The target was a plasmid stabilization protein from Campylobacterales.

Target sequence: MKIEIEYLKKPHKFFAKNSHILTKAQSNQLIIKAIKKILLIEDINVDVKNLKGNLKDYYRVRQGKVRILFEFQNNTIIIKAIVNDIDFRGDVYK

Starting nanobody, numbered sequentially along the chain: QVQLQESGGGLVQAGGSLRLSCAASGNTSSIFSMGWYRQAPGKEREFVAAIIRNGFTAYADSVKGRFTISRDNAKNTVYLQMNSLKPEDTAVYYCASDFLSYWGQGTQVTVSS

Here is the predicted structure of the unmutated complex.
């Protein structure tokens, strides 16, 4: 299984300001662990949930005070994770 | 609480096909992933295939191109279509769901040469 990770604008802004809290490399590892857990491939200790309602195709990973929002896309060979947002927990108005 | 029940196992000749089913019951409204593991005698249980609510699938390399997982969301049932079966596919097949928290009792698949 091959996983590619694409970061949109919000995550890039987060890394530019907050790499001391969460680096891109650390975010990559969390997303890979989350995908393996979502797909039942491995029982990994990662805090991942599938979202509800209008966001039902999205997943949320938490580590500490940080929340990562992503979705799957697939093609014939590669699982592509698209990271839509990285923010701090408790931002209820975004 | 979720209960999983496998069916469809049996004896089949090499090169043949078999279709497994796994029906989920209980509190099924929260289930977002279902899949299959297998365990051959003397070996560790290994991943076979999984499907999530939106239809995305994953397969172990050993079964790609031969096995197909599908899901009927209305029935909370997953299917494993196994084609071009080989003796090394002989195992007990277990259904699993949601972070490997729920497991079925298993169904025996035996592939004779």
């Amino acid at each position: 299984m091959k996983i590619e990770i694409e970061y949109l604008k919000k995550p890039h802004k987060f890394f530019a300001k907050n790499s001391h809290i969460l680096t891109k490399a650390q975010s990559n590892q969390l997303i890979i662990k989350a995908i393996k857990k979502i797909l039942l491939i491995e029982d990994i200790n990662v805090d991942v949930k599938n979202l509800k309602g209008n966001l039902k195709d999205y997943y949320r990973v938490r580590q500490g005070k940080v929340r990562i929002l992503f979705e799957f896309q697939n093609n014939t060979i590669i699982i592509k994770a698209i990271v839509n947002d990285i923010d701090f927990r408790g931002d209820v108005y975004k | 609480q979720v209960q999983l029940q496998e069916s469809g196992g049996g004896l089949v000749q090499a090169g043949g096909s078999l279709r497994l089913s796994c029906a989920a019951s209980g509190n099924t409204s929260s289930i977002f992933s279902m899949g299959w593991y297998r365990q051959a005698p003397g070996k560790e249980r290994e991943f076979v295939a999984a499907i999530i609510r939106n239809g995305f699938t994953a397969y172990a390399d050993s079964v790609k191109g031969r096995f197909t997982i599908s899901r009927d969301n209305a029935k909370n049932t997953v299917y494993l279509q196994m084609n071009s079966l080989k003796p090394e596919d002989t195992a007990v097949y277990y259904c699993a769901s949601d972070f490997l928290s729920y497991w079925g009792q298993g169904t025996q698949v035996t592939v004779s040469s």

All structures and binding outcomes here were computed, and none was measured in an experiment.

## Mutant 1: position 98

The binder received glutamate in place of Asp98 in CDR3. The starting design had no reliable pose, so the aspartate's contacts were unknown. With this substitution, predicted binding was about the same. Glu98 only grazed target Leu40, and the starting sequence remained the working design.

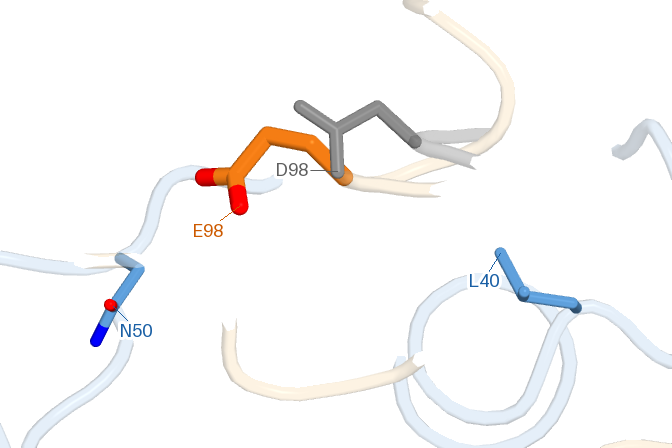
Glutamate in place of Asp98 near target Leu40 and Asn50, with the old side chain gray, the new one orange and target residues blue. These views use one predicted model apiece and draw its polar contacts as dashes; the description keeps to bonds found in a majority of the models.

## Mutant 2: position 100

Glutamine went in place of Leu100 in CDR3, whose partners were also unknown. The modelled binder held the target less firmly. Its placement stayed uncertain, leaving no contacts to explain the loss.

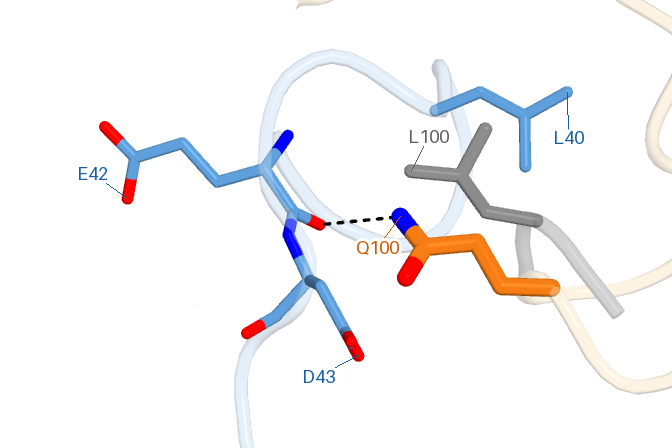
Glutamine in place of Leu100, with target Leu40, Glu42 and Asp43.

## Mutant 3: position 100

The same leucine was exchanged for isoleucine. This variant was expected to bind less tightly than the working design, and again no dependable pose emerged. Since both a polar residue and an isomer fell short, leucine's particular shape may have mattered, and it was kept.

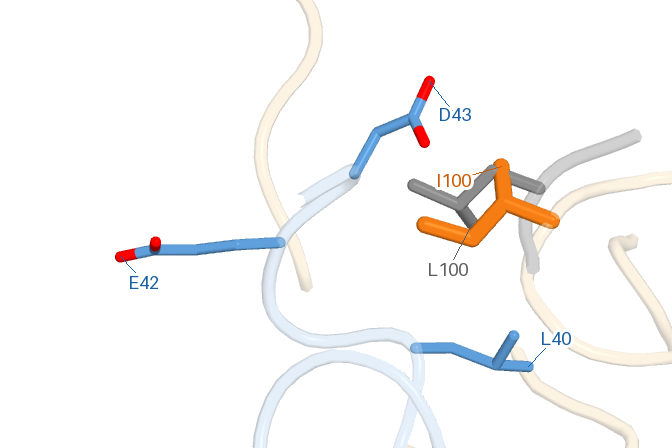
Isoleucine in place of Leu100, with target Leu40, Glu42 and Asp43.

## Mutant 4: position 50

Isoleucine went in place of Ala50 in CDR2, which had no assignable contacts yet. In predicted binding, this was a step backward. The pose remained unresolved, so crowding by the larger side chain was only a guess.

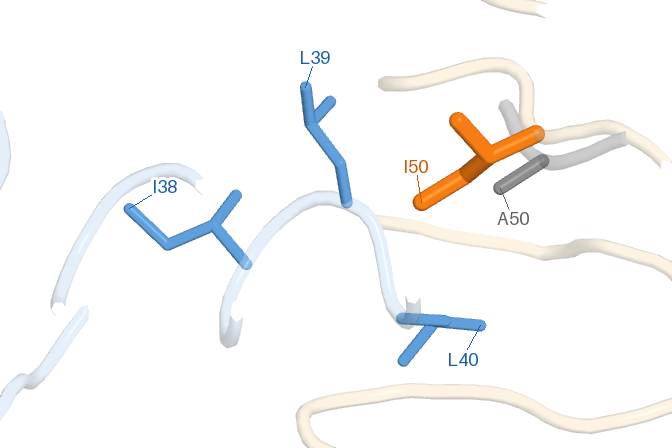
Isoleucine in place of Ala50, with target Ile38, Leu39 and Leu40.

## Mutant 5: position 97

Proline went in place of Ser97 in CDR3, another residue without known partners. Given this substitution, the binder was predicted to bind worse. No trustworthy pose appeared, though proline's rigid ring and missing amide hydrogen could have disturbed the base of the loop.

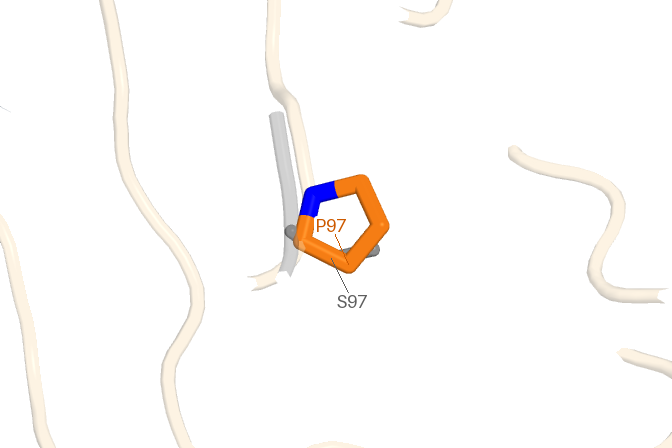
Proline in place of Ser97, with the old binder laid onto the new pose and no target residue close enough to draw.

## Mutant 6: position 52

Valine went in place of Ile52 in CDR2, whose contacts were still undefined. The modelled binder held the target about as firmly. Val52 lay against target Ile38 and Leu39, but this hydrophobic contact brought no evident gain, and the starting sequence stayed.

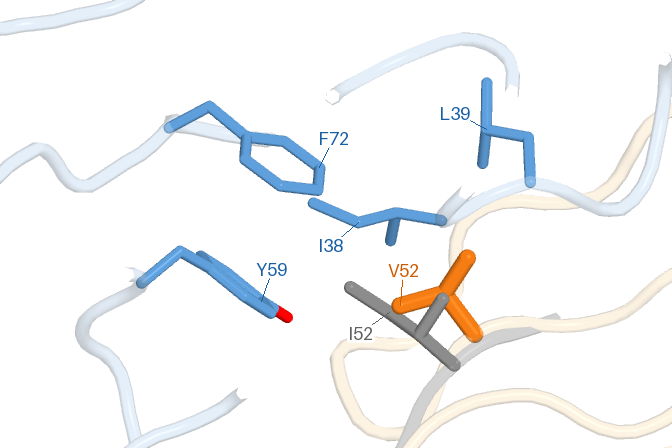
Valine in place of Ile52, with target Ile38, Leu39, Tyr59 and Phe72.

## Mutant 7: position 32

Aspartate went in place of Phe32 in CDR1, likewise without established contacts. The variant was expected to bind more tightly than the working design. Asp32 sat against target Asn50 and Tyr59 and hydrogen-bonded to the tyrosine. A short acceptor probably suited this polar spot and helped settle the pose. This mutant became the working design.

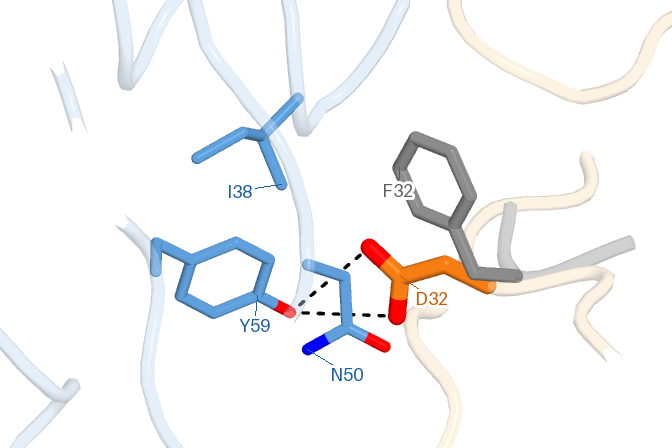
Aspartate in place of Phe32, with target Ile38, Asn50 and Tyr59.

## Mutant 8: position 58

Phenylalanine went in place of Ala58 in CDR2, which touched target Leu39. For predicted binding, this was neither a gain nor a loss. The ring reached target Met1, Leu39, Ile41 and Ile79, and the contacts did not explain why covering this hydrophobic patch earned nothing. The working design kept alanine.

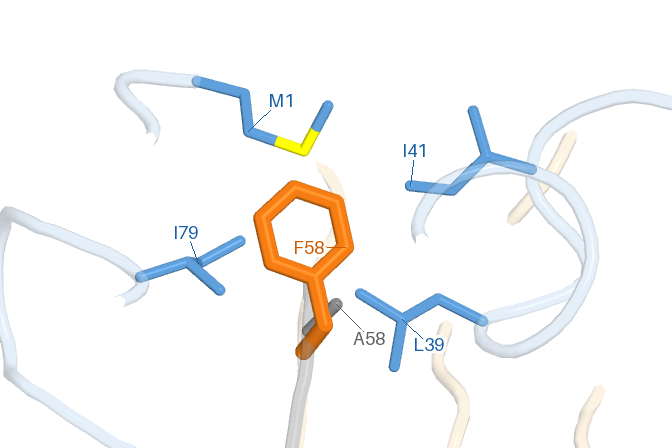
Phenylalanine in place of Ala58, with target Met1, Leu39, Ile41 and Ile79.

## Mutant 9: position 99

Tyrosine went in place of Phe99 in CDR3, which rested on target Lys37, Ile38 and Val48. Given tyrosine, the binder was predicted to bind better. The ring kept target Lys37 and Ile38, lost Val48 and showed no new hydrogen bond. The contacts left the gain unexplained, although a hydroxyl might suit a partly exposed site. Tyr99 was carried forward.

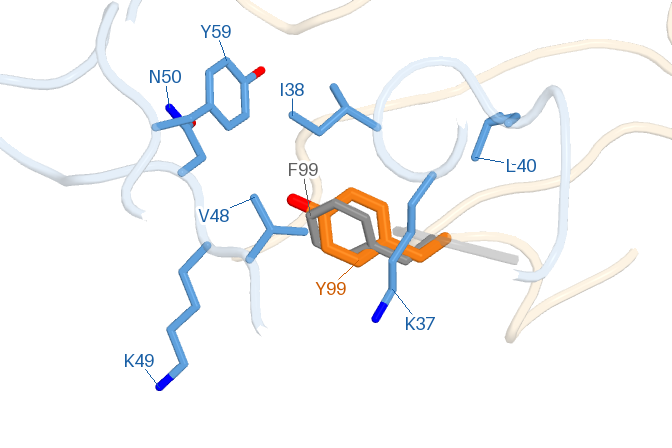
Tyrosine in place of Phe99, with nearby target residues including Lys37, Ile38 and Val48.

## Mutant 10: position 32

Tyrosine went in place of Asp32, which touched target Asn50 and hydrogen-bonded to target Tyr59. The modelled binder held the target far less firmly, and its pose became uncertain again. Together with the original phenylalanine, this suggested that an aromatic ring fitted poorly here. Aspartate stayed.

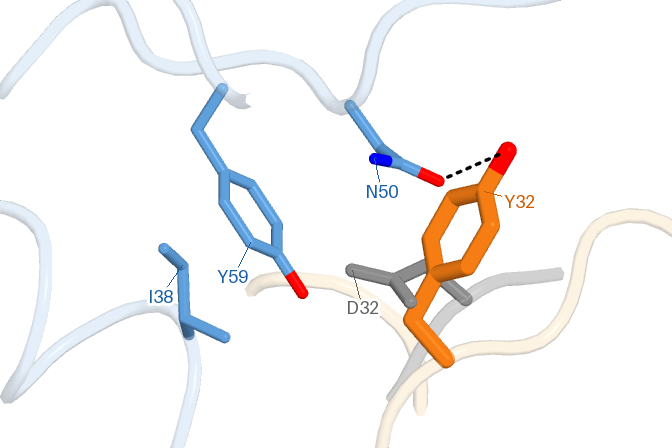
Tyrosine in place of Asp32, with target Ile38, Asn50 and Tyr59.

## Mutant 11: positions 52 and 58

The binder received threonine in place of Ile52 and phenylalanine in place of Ala58. The isoleucine had lain against target Tyr59 and Phe72, and the alanine against target Leu39. The double mutant was expected to bind more tightly than the working design.

Thr52 only brushed target Ile38, Leu39 and Tyr59, while Phe58 covered target Met1, Leu39, Ile41 and Ile79. Binder Asn54 gained a hydrogen bond to the backbone of target Lys56, and binder Leu100 met target Glu42. Phe58 alone had been neutral in an earlier design, so the smaller residue at 52 may have let the loop seat better, but threonine was never tested alone. Both substitutions were carried forward.

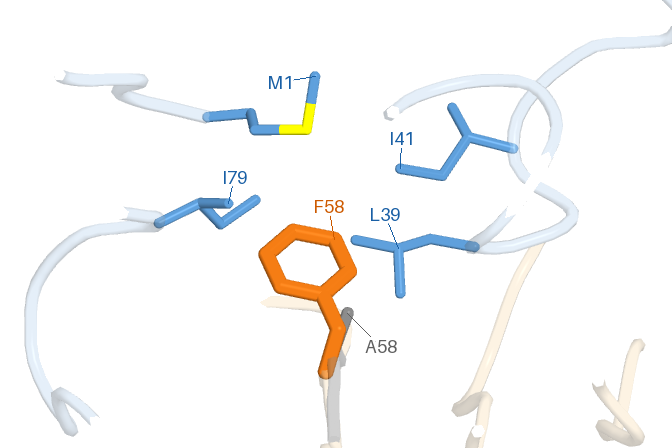
Phenylalanine in place of Ala58, with target Met1, Leu39, Ile41 and Ile79.

## Mutant 12: position 54

Histidine went in place of Asn54 in CDR2, which hydrogen-bonded to the backbone of target Lys56. In predicted binding, this was a step back from the working design. His54 leaned on target Tyr59 without that bond, perhaps because its ring could not match the amide's geometry. Asparagine was retained.

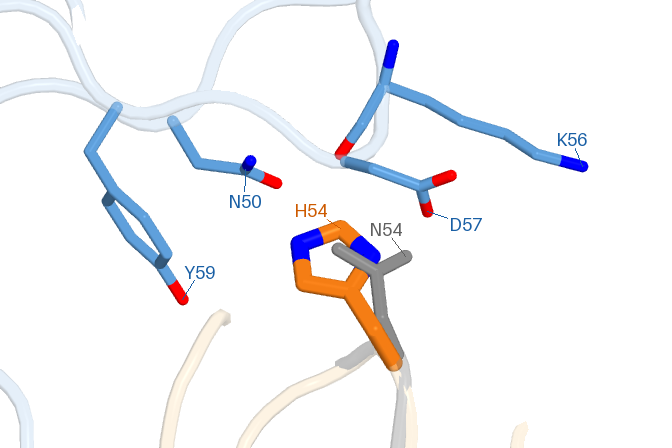
Histidine in place of Asn54, with target Asn50, Lys56, Asp57 and Tyr59.

## Mutant 13: position 33

Aspartate went in place of Ser33 in CDR1, which hydrogen-bonded to the backbone of target Ile38 and touched target Leu40. Given this substitution, the binder was predicted to bind far worse.

Asp33 touched target Ile38 and bonded to target Tyr59, while binder Asp32 lost its hold on that tyrosine. A new contact between binder Phe56 and target Asn74 did not compensate. A carboxylate cannot donate a hydrogen bond as serine does, and the adjacent acids probably competed. Serine stayed.

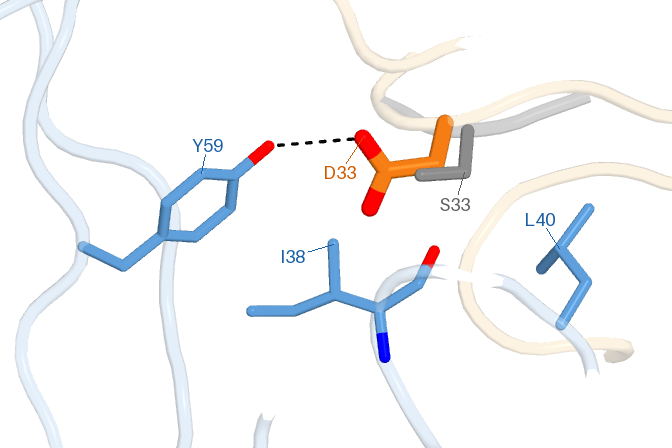
Aspartate in place of Ser33, with target Ile38, Leu40 and Tyr59.

## Mutant 14: position 56

Valine went in place of Phe56 in CDR2, which lay against target Leu39, Phe72 and Ile79. The modelled binder held the target more firmly.

Val56 touched target Phe72 and Gln73, and the backbone of binder Thr57 gained a hydrogen bond to target Asn74. Binder Asn54 lost its bond to target Lys56 and was now paired with target Asp57. The smaller side chain may have let the loop approach the target's strand more closely. This became the working design.

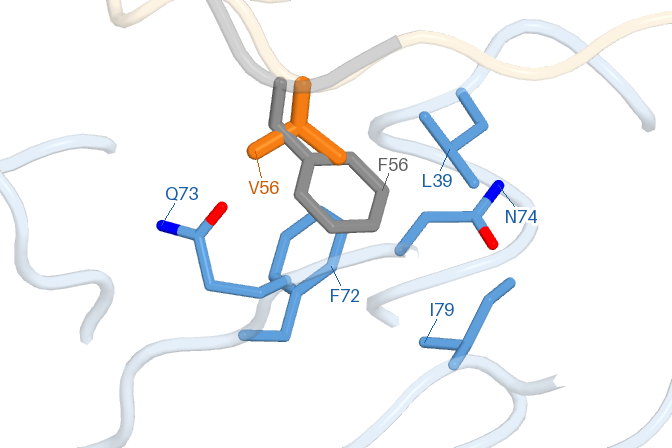
Valine in place of Phe56, with target Leu39, Phe72, Gln73, Asn74 and Ile79.

## Mutant 15: positions 52 and 57

Methionine went in place of Thr52, and isoleucine in place of Thr57. The first threonine had skimmed target Ile38, Leu39, Tyr59 and Phe72, and the second bonded through its backbone to target Asn74. This variant was expected to bind much less tightly than the working design.

Met52 pressed on those same residues, and Ile57 kept the backbone bond. Binder Tyr99 gained contacts with target Val48 and Asn50, but binder Asn54, Val56 and Phe58 lost target Asp57, Phe72 and Ile79, respectively. Added bulk may have displaced CDR2, though neither substitution could be blamed alone. Both were dropped.

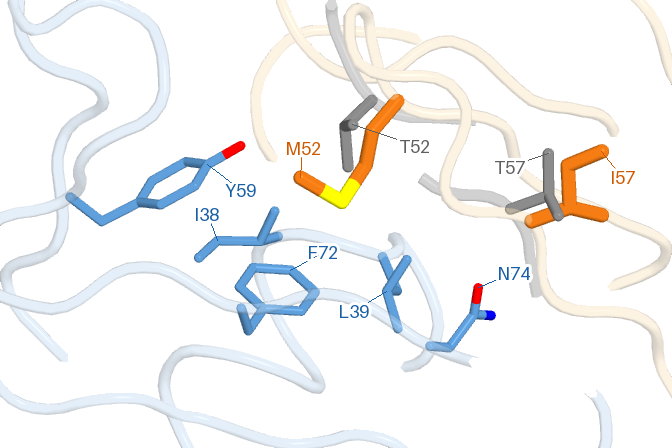
Methionine in place of Thr52 and isoleucine in place of Thr57, with target Ile38, Leu39, Tyr59, Phe72 and Asn74.

## Mutant 16: position 32

Arginine went in place of Asp32, the partner of target Asn50 and Tyr59. For predicted binding, this was a large step backward.

Arg32 touched only target Asn50. Despite some new contacts elsewhere, binder Asn54, Phe58 and Leu100 lost target Asp57, Ile79 and Glu42, respectively. Like the aromatics, arginine was probably too large, and it could not accept the hydrogen bond from target Tyr59. Aspartate stayed.

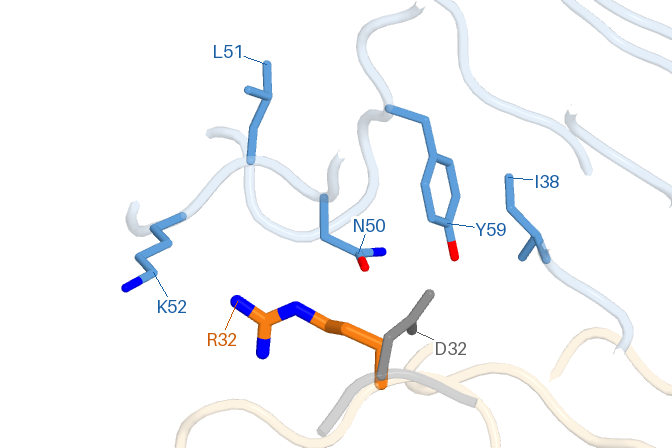
Arginine in place of Asp32, with target Ile38, Asn50, Leu51, Lys52 and Tyr59.

## Mutant 17: position 56

Isoleucine went in place of Val56, which touched target Phe72 and Gln73. Given isoleucine, the binder was predicted to bind about the same. Ile56 kept only target Phe72, suggesting that either compact, branched side chain would serve. Valine remained.

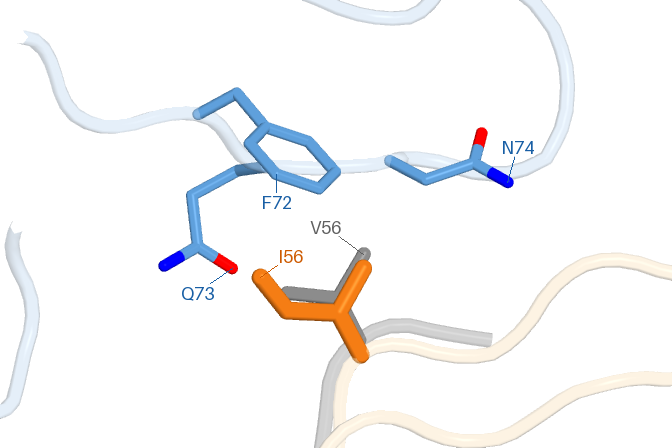
Isoleucine in place of Val56, with target Phe72, Gln73 and Asn74.

## Mutant 18: positions 53 and 58

Tryptophan went in place of Arg53, and asparagine in place of Phe58, both in CDR2. The arginine had hydrogen-bonded to target Asn50, and the phenylalanine had covered target Met1, Leu39, Ile41 and Ile79. The modelled binder held the target far less firmly.

Trp53 rested on target Lys56, Asn58 kept only target Leu39, and binder Val56 picked up target Asn74. Losing the hydrogen bond, the hydrophobic cover or both could have been responsible. Neither substitution was kept.

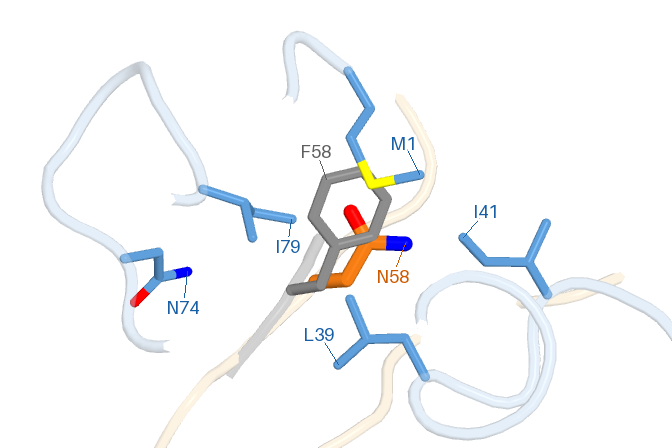
Asparagine in place of Phe58, with target Met1, Leu39, Ile41, Asn74 and Ile79.

## The resulting design and the target's preferences

Mutant 14 was the best overall, carrying Asp32, Thr52, Val56, Phe58 and Tyr99. It had a confidently modelled interface and was predicted to bind far better than the start.

Its sequence: QVQLQESGGGLVQAGGSLRLSCAASGNTSSIDSMGWYRQAPGKEREFVAAITRNGVTFYADSVKGRFTISRDNAKNTVYLQMNSLKPEDTAVYYCASDYLSYWGQGTQVTVSS

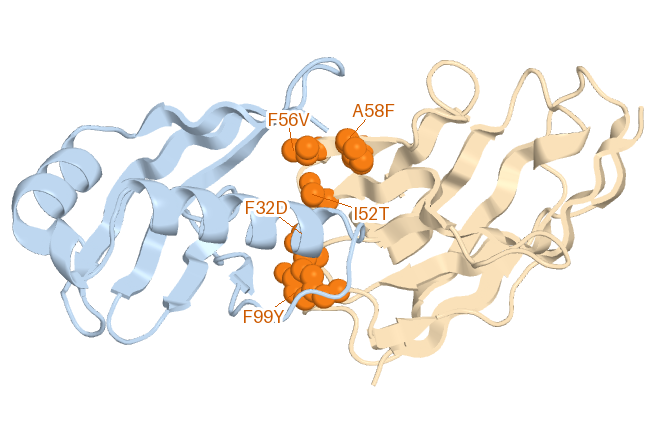
The whole complex, with the target pale blue, the binder pale orange and side chains that differ from the start as orange spheres.

The predictions favored a binder that gripped the target's stretch from Lys37 to Asp43. Binder Ser33 and framework Tyr37 hydrogen-bonded to its backbone, while binder Phe47, Ala50, Tyr99 and Leu100 fitted against it. Binder Phe58 covered the hydrophobic patch around target Leu39, Ile41 and Ile79, though it gave no predicted gain alone.

Around this core, the models favored a short acceptor at binder position 32 for target Tyr59, asparagine at 54 and a compact, branched residue at 56 beside target Phe72. The best design also had a small threonine at 52, with hydrogen bonds from binder Arg53 to target Asn50 and from the binder's Thr57 backbone to target Asn74.

The predictions disfavored large residues at binder position 32, a second acid at 33, isoleucine at 50, histidine at 54, proline at 97, and glutamine or isoleucine at 100. Met52 with Ile57, and Trp53 with Asn58, were disfavored as pairs. Overall, they favored keeping the polar anchors in register over simply adding hydrophobic bulk.